# A minibinder against a Thermoprotei GINS subunit domain-containing protein

The target was a GINS subunit domain-containing protein from Thermoprotei.

Target sequence: MESVMVAMELAKTVIVADALLPVKVLKDVRASLPGRVGDLVLRRGAKLELPLREALPLLRKGLVAVDPSRLYTLQELNKIRWIESRDPQMIQKLDEHFYLKARLTLAHLEKEEGVSGYRLEVAKALIIDIVKLRLQKVVRSVTANPEPNRDFMEKLTWEERALYVKLCDLVNSWYRSMLEFIEEGDVLGGSPA

Starting binder sequence: MNELREELEKKIEKNLKVYDQEPEMEYPGDSEEAKEKAKEFKEEAKKIQRHNKEISEEILKNL

The predicted pose of the binder on its target:
């Protein structure tokens, strides 16, 4: 249990490395980046998506910036929450990296409006509602059938998928243990029926 | 479940091959400033690669 939780805490860096980050190029450069075939030729003003592992050094050196026009709007977050709240029996498909993009959206709003801005607070509330609604559906799916369902998993973010699989394992293990004890447990000295 | 573990292992193996590759940067012009910025980018990118390699190896150790 402990080693699995440590591995999952560390896995975040590996899993988000492939996440596509929307960026705007700030300076003309040519880069040979690990894992990319050929040079990445960046022209100032260009907009593109880059894997986070490529974008991170460019961001740190001020060569690109996150493109705010590709982040969530309040309207989009409200639509996602509304769809999620409309049917308690169905989970909507969200991008694997929905929460990364949501976090980038909050960082952008904080930069524009400060820590107590109206749009920042509304976006936080919407995202928190989405988390709570989807958590309820993940737990419900596990209790209804603790065998992992591939179609359901495809609709989850990577964070939710990790939780779902672990909950399925835990519930199955618990149930198996309970059945074994009920059928074969020796509390009173091994008197089989 | 094994599917999550297998997915993580695939990503780690892919990334380990990448982290040993040498990053390069070319700023426009031949100025001393352009050359120094390219050197700074290379050093920063290598730091990130080393860090990610260490994390990837630690994850494999615990799988």
């Amino acid at each position: 249990m402990e080693s699995v939780m440590v591995a999952m805490e560390l896995a975040k860096t590996v899993i988000v490395a492939d996440a596509l980050l929307p960026v705007k190029v700030l300076k003309d450069v040519r880069a040979s980046l690990p894992g990319r075939v050929g040079d990445l030729v960046l022209r100032r003003g260009a907009k593109l998506e880059l894997p986070l592992r490529e974008a991170l050094p460019l961001l740190r050196k001020g060569l690109v910036a996150v493109d705010p026009s590709r982040l969530y709007t309040l309207q989009e977050l409200n639509k996602i929450r509304w769809i999620e709240s409309r049917d308690p029996q169905m989970i909507q498909k969200l991008d694997e990296h929905f929460y990364l993009k949501a976090r980038l959206t909050l960082a952008h709003l904080e930069k524009e409006e400060g820590v107590s801005g109206y749009r920042l607070e509304v976006a936080k509330a919407l995202i928190i509602d989405i988390v709570k609604l989807r958590l309820q559906k993940v737990v419900r799916s596990v209790t209804a059938n603790p065998e992992p369902n591939r179609d359901f998993m495809e609709k989850l973010t990577w964070e939710e998928r990790a939780l779902y699989v672990k909950l399925c394992d835990l519930v199955n293990s618990w149930y198996r243990s309970m059945l074994e004890f009920i059928e074969e447990g020796d509390v009173l000295g091994g008197s089989p029926a | 479940m094994n599917e999550l573990r297998e997915e993580l292992e695939k990503k780690i193996e892919k990334n380990l091959k990448v982290y040993d590759q040498e990053p390069e940067m070319e700023y426009p012009g031949d100025s001393e400033e352009a050359k120094e910025k390219a050197k700074e980018f290379k050093e920063e990118a290598k730091k990130i690669q080393r860090h990610n390699k260490e994390i990837s190896e630690e994850i494999l150790k615990n799988l």

All structures and binding outcomes described here came from computation, and none was measured.

## Aromatic contacts around target Leu63

The first variant carried Tyr27Phe, in a binder loop where the tyrosine rested against target Val29 and Leu63. Predicted binding was essentially unchanged, so the starting design remained the reference, the design on which variants were built and against which they were judged. Phenylalanine kept both contacts, suggesting that the hydroxyl added little.

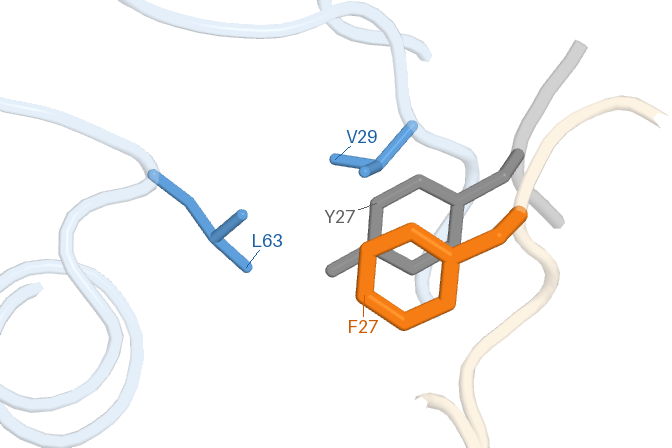
Tyr27Phe beside target Val29 and Leu63, with the old side chain in gray, the new one in orange and target residues in blue. The close-ups each come from a single predicted structure, whose polar contacts are dashed; a bond that most other predictions lack is treated as absent in the text.

Phe41Leu altered the binder's second helix, where the ring sat among target Leu33, Pro57, Leu58, Lys61 and Leu63. The replacement was predicted to be deleterious. The variant could not be placed reliably on the target; leucine, although hydrophobic, probably covered this broad patch less well than a ring.

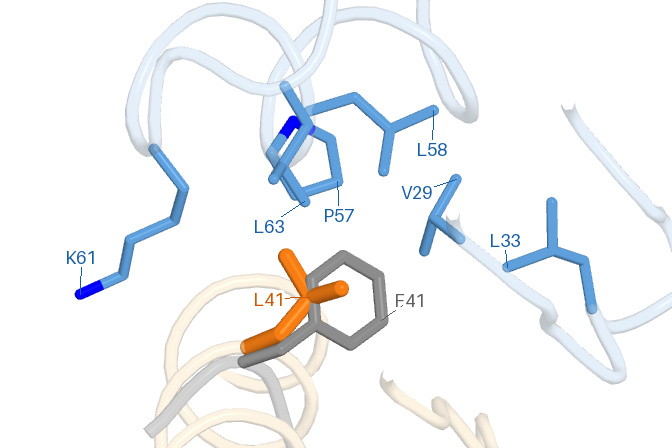
Phe41Leu among target Val29, Leu33, Pro57, Leu58, Lys61 and Leu63.

## The faces of the two binder helices

In the first helix, Lys14Glu reversed a positive charge that lay close to target Arg53. Predicted affinity was lower. No dependable model of the complex emerged, and the contacts did not explain why removing an apparent repulsion should cost anything.

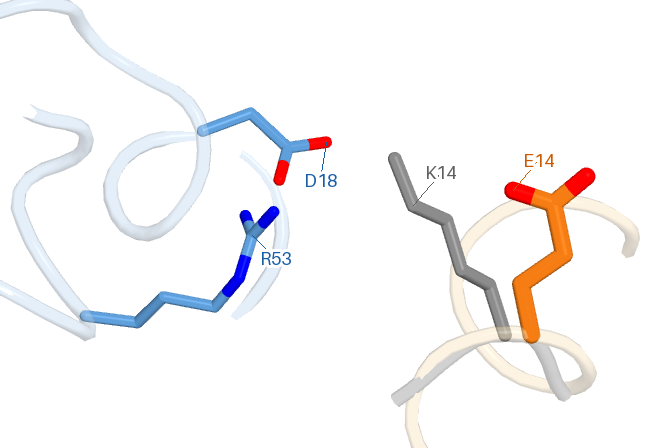
Lys14Glu near target Asp18 and Arg53.

Glu7Leu/Ser56Lys changed both helices. Binder Glu7 had been near the similarly charged target Glu96, while Ser56 only grazed target Val14. Predicted binding was reduced, and the binding geometry became uncertain. A lysine beside a nonpolar surface may have been unfavorable, but either replacement could have been responsible.

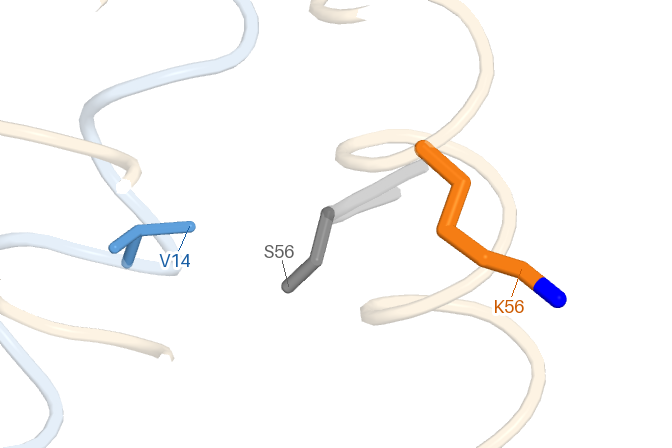
Ser56Lys beside target Val14, with the variant superimposed on the reference pose.

Val18Ile lengthened a first-helix side chain that lay against Pro34 and Gly35 in a target loop. The modelled interface improved greatly, and this variant became the reference. Isoleucine retained those contacts and also reached target Arg53. Its extra carbon plausibly filled space at the edge of the loop while preserving valine's branched shape.

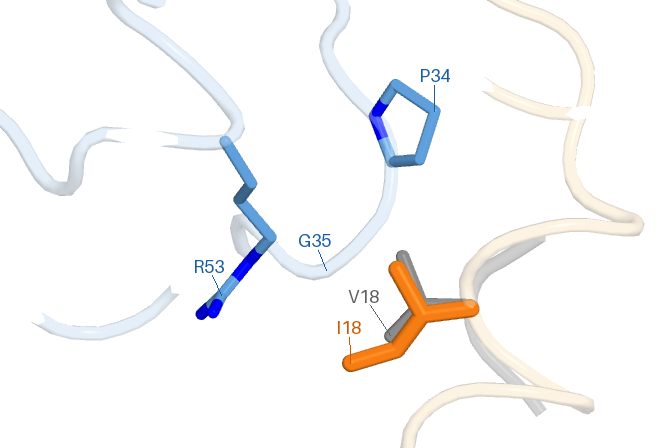
Val18Ile with target Pro34, Gly35 and Arg53.

On that background, Ile48Ser replaced a second-helix residue nestled against target Leu56, Pro57 and Arg60. Predicted affinity fell sharply, with no well-defined bound arrangement. Serine was probably too small and polar to cover the nonpolar surface offered by this target helix.

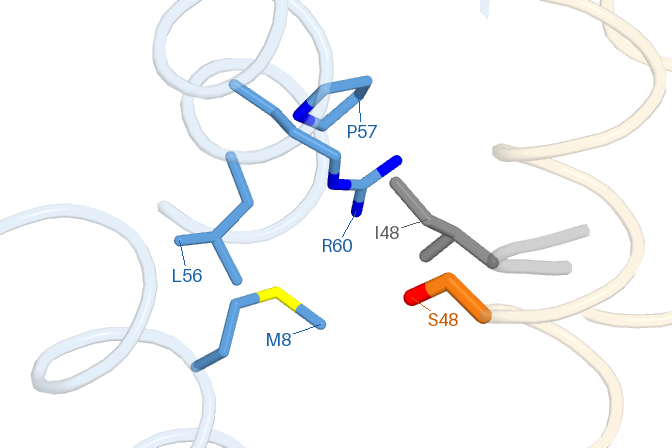
Ile48Ser with target Met8, Leu56, Pro57 and Arg60.

Tyr19Leu removed a first-helix ring that just brushed target Ala17. It was predicted to be neutral and was not carried forward. Leucine made no persistent contact with the target, consistent with a peripheral position.

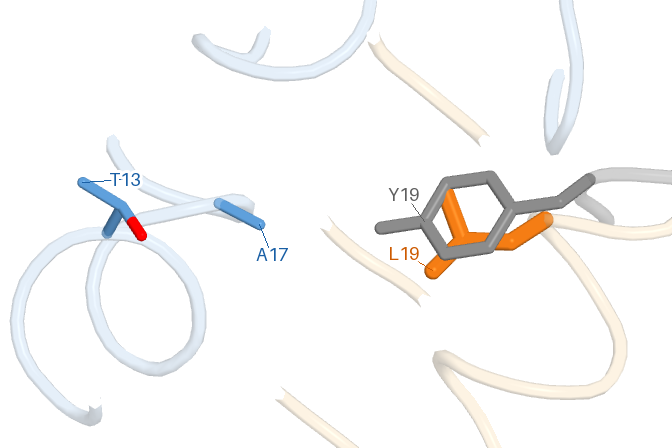
Tyr19Leu near target Thr13 and Ala17.

Leu8Pro fell within the first helix, where the leucine leaned on target Val14. This replacement was predicted to be strongly deleterious, and the binder had no reliable placement. Proline lacks the amide hydrogen needed for helical hydrogen bonding, so it likely distorted the helix as well as removing the leucine's packing.

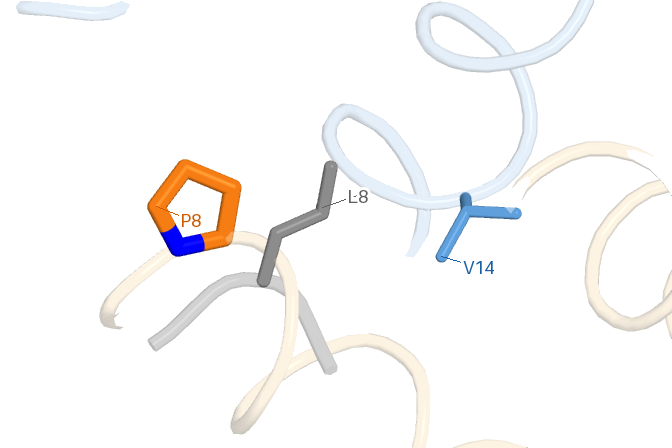
Leu8Pro beside target Val14.

Near the end of the second helix, Ile59Arg replaced a side chain in contact with target Leu10. Predicted binding was greatly reduced. The model gave no trustworthy contacts for the arginine, but a long, charged group was presumably ill suited to this hydrophobic stretch of the target.

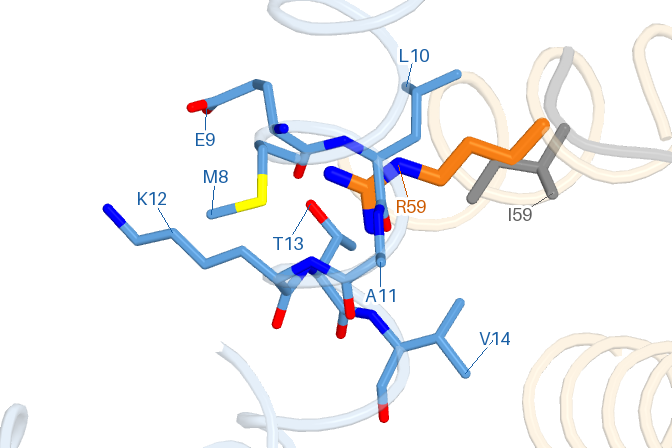
Ile59Arg along target residues Met8 to Val14, with the variant overlaid on the reference pose.

Gln49Trp, also in the second helix, changed a residue that rested on target Pro34. The modelled interface deteriorated severely, leaving the binder's position unresolved. Tryptophan often stacks well on proline, but here there may have been too little room for an indole.

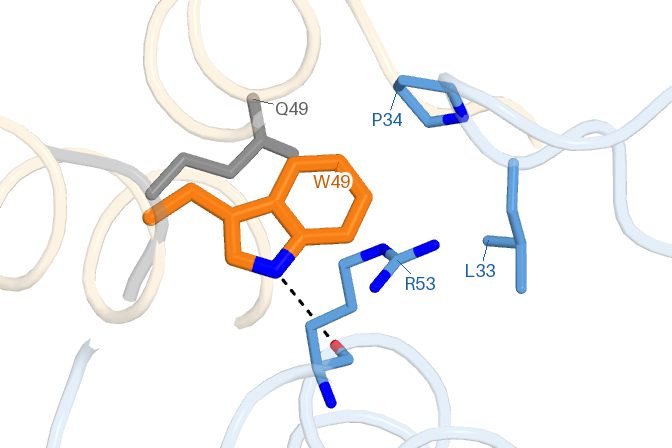
Gln49Trp with target Leu33, Pro34 and Arg53.

## Helix contacts near the binder's termini

Leu4Phe/Ile55Val paired a replacement early in the first helix with one late in the second. Leu4 had touched target Val165, and Ile55 had touched target Leu10 and Thr13. Predicted affinity was higher, and both replacements joined Ile18 in the reference.

Phe4 spread across target Met153, Trp158, Arg161, Ala162 and Val165, whereas Val55 had no consistent contact in this model. Nearby, binder Arg5 gained a salt bridge to target Asp169, and binder Met1 and Glu7 met target Pro148 and Trp158, respectively. The ring's broader packing seemed the likelier source of the gain, although neither replacement was tested alone.

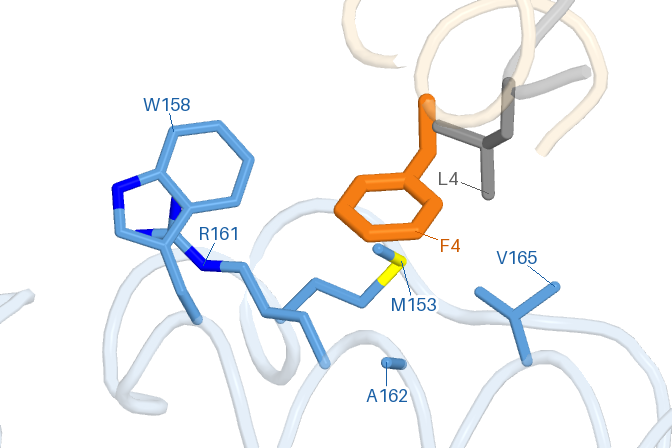
Leu4Phe against target Met153, Trp158, Arg161, Ala162 and Val165.

## The central patches and neighboring strand

Pro28Lys/Ile48Glu introduced two charges. Binder Pro28, in a loop, had made marginal contact with target Asp28, while Ile48 covered target Leu56, Pro57 and Arg60. Together they were predicted to be highly deleterious. Lys28 formed a salt bridge with target Asp28, as did Glu48 with target Arg60, but the isoleucine's packing was gone. Binder Tyr27 and Phe41 also lost touch with target Val29 and Leu58, respectively. The ion pairs apparently could not make up for lost nonpolar contact, though the two replacements' effects could not be separated.

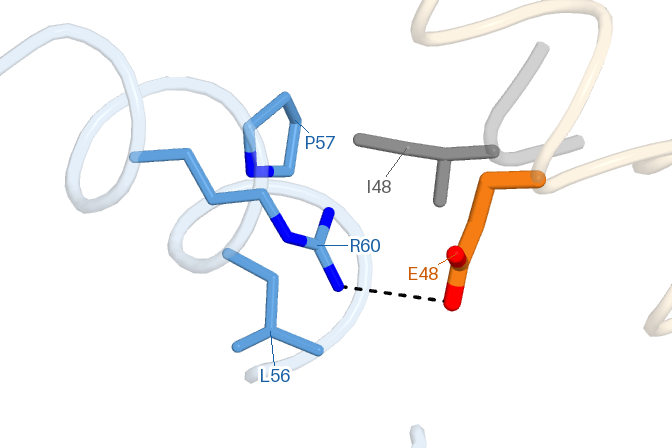
Ile48Glu with target Leu56, Pro57 and Arg60.

Ile48Val took just one carbon from the same side chain over target Leu56, Pro57 and Arg60. Predicted binding was reduced. Valine kept only the Leu56 contact, and farther away the binder's first helix lost its packing against target Trp158. Taken with the serine and glutamate variants, this suggested that the position needed isoleucine's reach as well as its hydrophobicity.

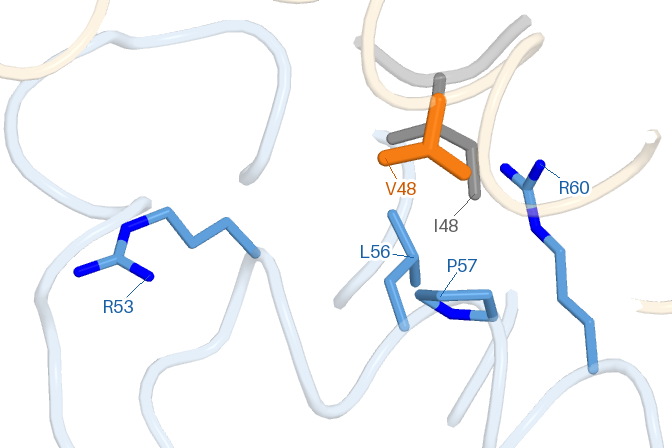
Ile48Val with target Arg53, Leu56, Pro57 and Arg60.

Asn15Leu replaced a polar first-helix residue that sat loosely against target Val14, Ala17, Asp18 and Arg53. It was predicted to be beneficial and was adopted into the reference. Leucine settled onto target Val14 and Ala17, while binder Asn52 gained contact with target Thr13. A hydrocarbon side chain probably suited these small nonpolar residues better than an amide, which is costly to bury without hydrogen bonds.

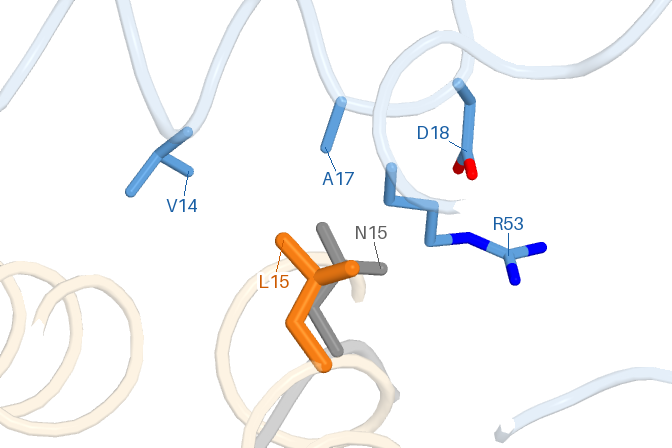
Asn15Leu with target Val14, Ala17, Asp18 and Arg53.

Glu26Asp/Phe41Tyr altered the binder's strand and second helix. Glu26 had made a backbone hydrogen bond and a salt bridge with target Arg30, and Phe41 had contacted target Leu33, Pro57, Leu58, Lys61 and Leu63. Predicted affinity was about the same, so the reference stood. Asp26 kept the backbone bond and lay against Arg30 without the salt bridge, while Tyr41 retained target Pro57, Leu58 and Lys61. Preserving the strand pairing and an aromatic ring may have been sufficient, although opposing effects could have cancelled.

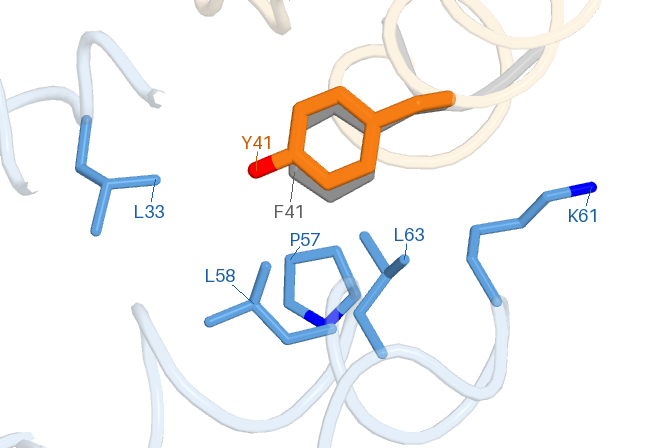
Phe41Tyr among target Leu33, Pro57, Leu58, Lys61 and Leu63.

Phe41Lys exchanged the ring on that same leucine-rich patch for a flexible, charged chain. Predicted affinity was far lower, and no convincing complex was obtained. The lysine likely sacrificed aromatic packing while bringing a positive charge close to target Lys61.

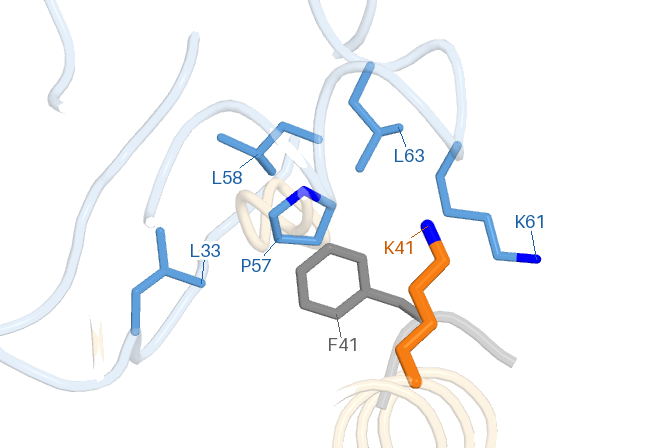
Phe41Lys, superimposed on the reference pose, among target Leu33, Pro57, Leu58, Lys61 and Leu63.

One helical turn along, Glu44Tyr replaced a residue that formed a salt bridge with target Arg60 and lay against target Lys61. The modelled interface deteriorated greatly, and the bound arrangement was uncertain. Loss of an acidic partner for this basic rim, the bulk of the ring, or both could have accounted for the result.

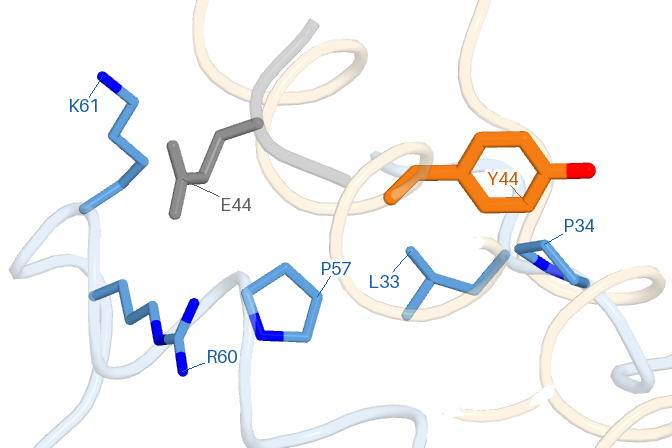
Glu44Tyr, overlaid on the reference pose, with target Leu33, Pro34, Pro57, Arg60 and Lys61.

## The interface as a whole

The best design carried Leu4Phe/Asn15Leu/Val18Ile/Ile55Val, and its predicted binding was greatly improved over the start, with a confidently modelled interface.

Final binder sequence: MNEFREELEKKIEKLLKIYDQEPEMEYPGDSEEAKEKAKEFKEEAKKIQRHNKEVSEEILKNL

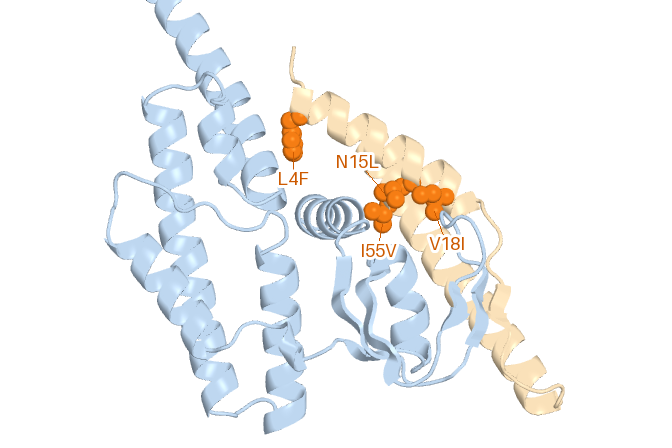
The final complex, with the target in pale blue, the binder in pale orange and side chains that differ from the start as orange spheres.

The predictions favored closely fitted hydrophobic side chains on both binder helices. On the first, these were isoleucine at 18 against target Pro34 and Gly35, leucine at 15 against target Val14 and Ala17, and probably phenylalanine at 4 between target Trp158 and Val165, though that was tested only alongside Val55. On the second, they favored an aromatic ring at 41 and isoleucine at 48 around target Pro57, with nonpolar Ile59 beside target Leu10. Polar contacts bordered this packing: binder Glu44 paired with target Arg60, and the backbones of binder residues 24 and 26 paired with target Ser32 and Arg30.

The predictions disfavored smaller or charged residues at binder positions 41 and 48, arginine at 59, bulky rings at 44 and 49, proline in the first helix and charge reversal at 14. Overall, they favored extending nonpolar contact where there was room, and gave no support to trading that contact for salt bridges.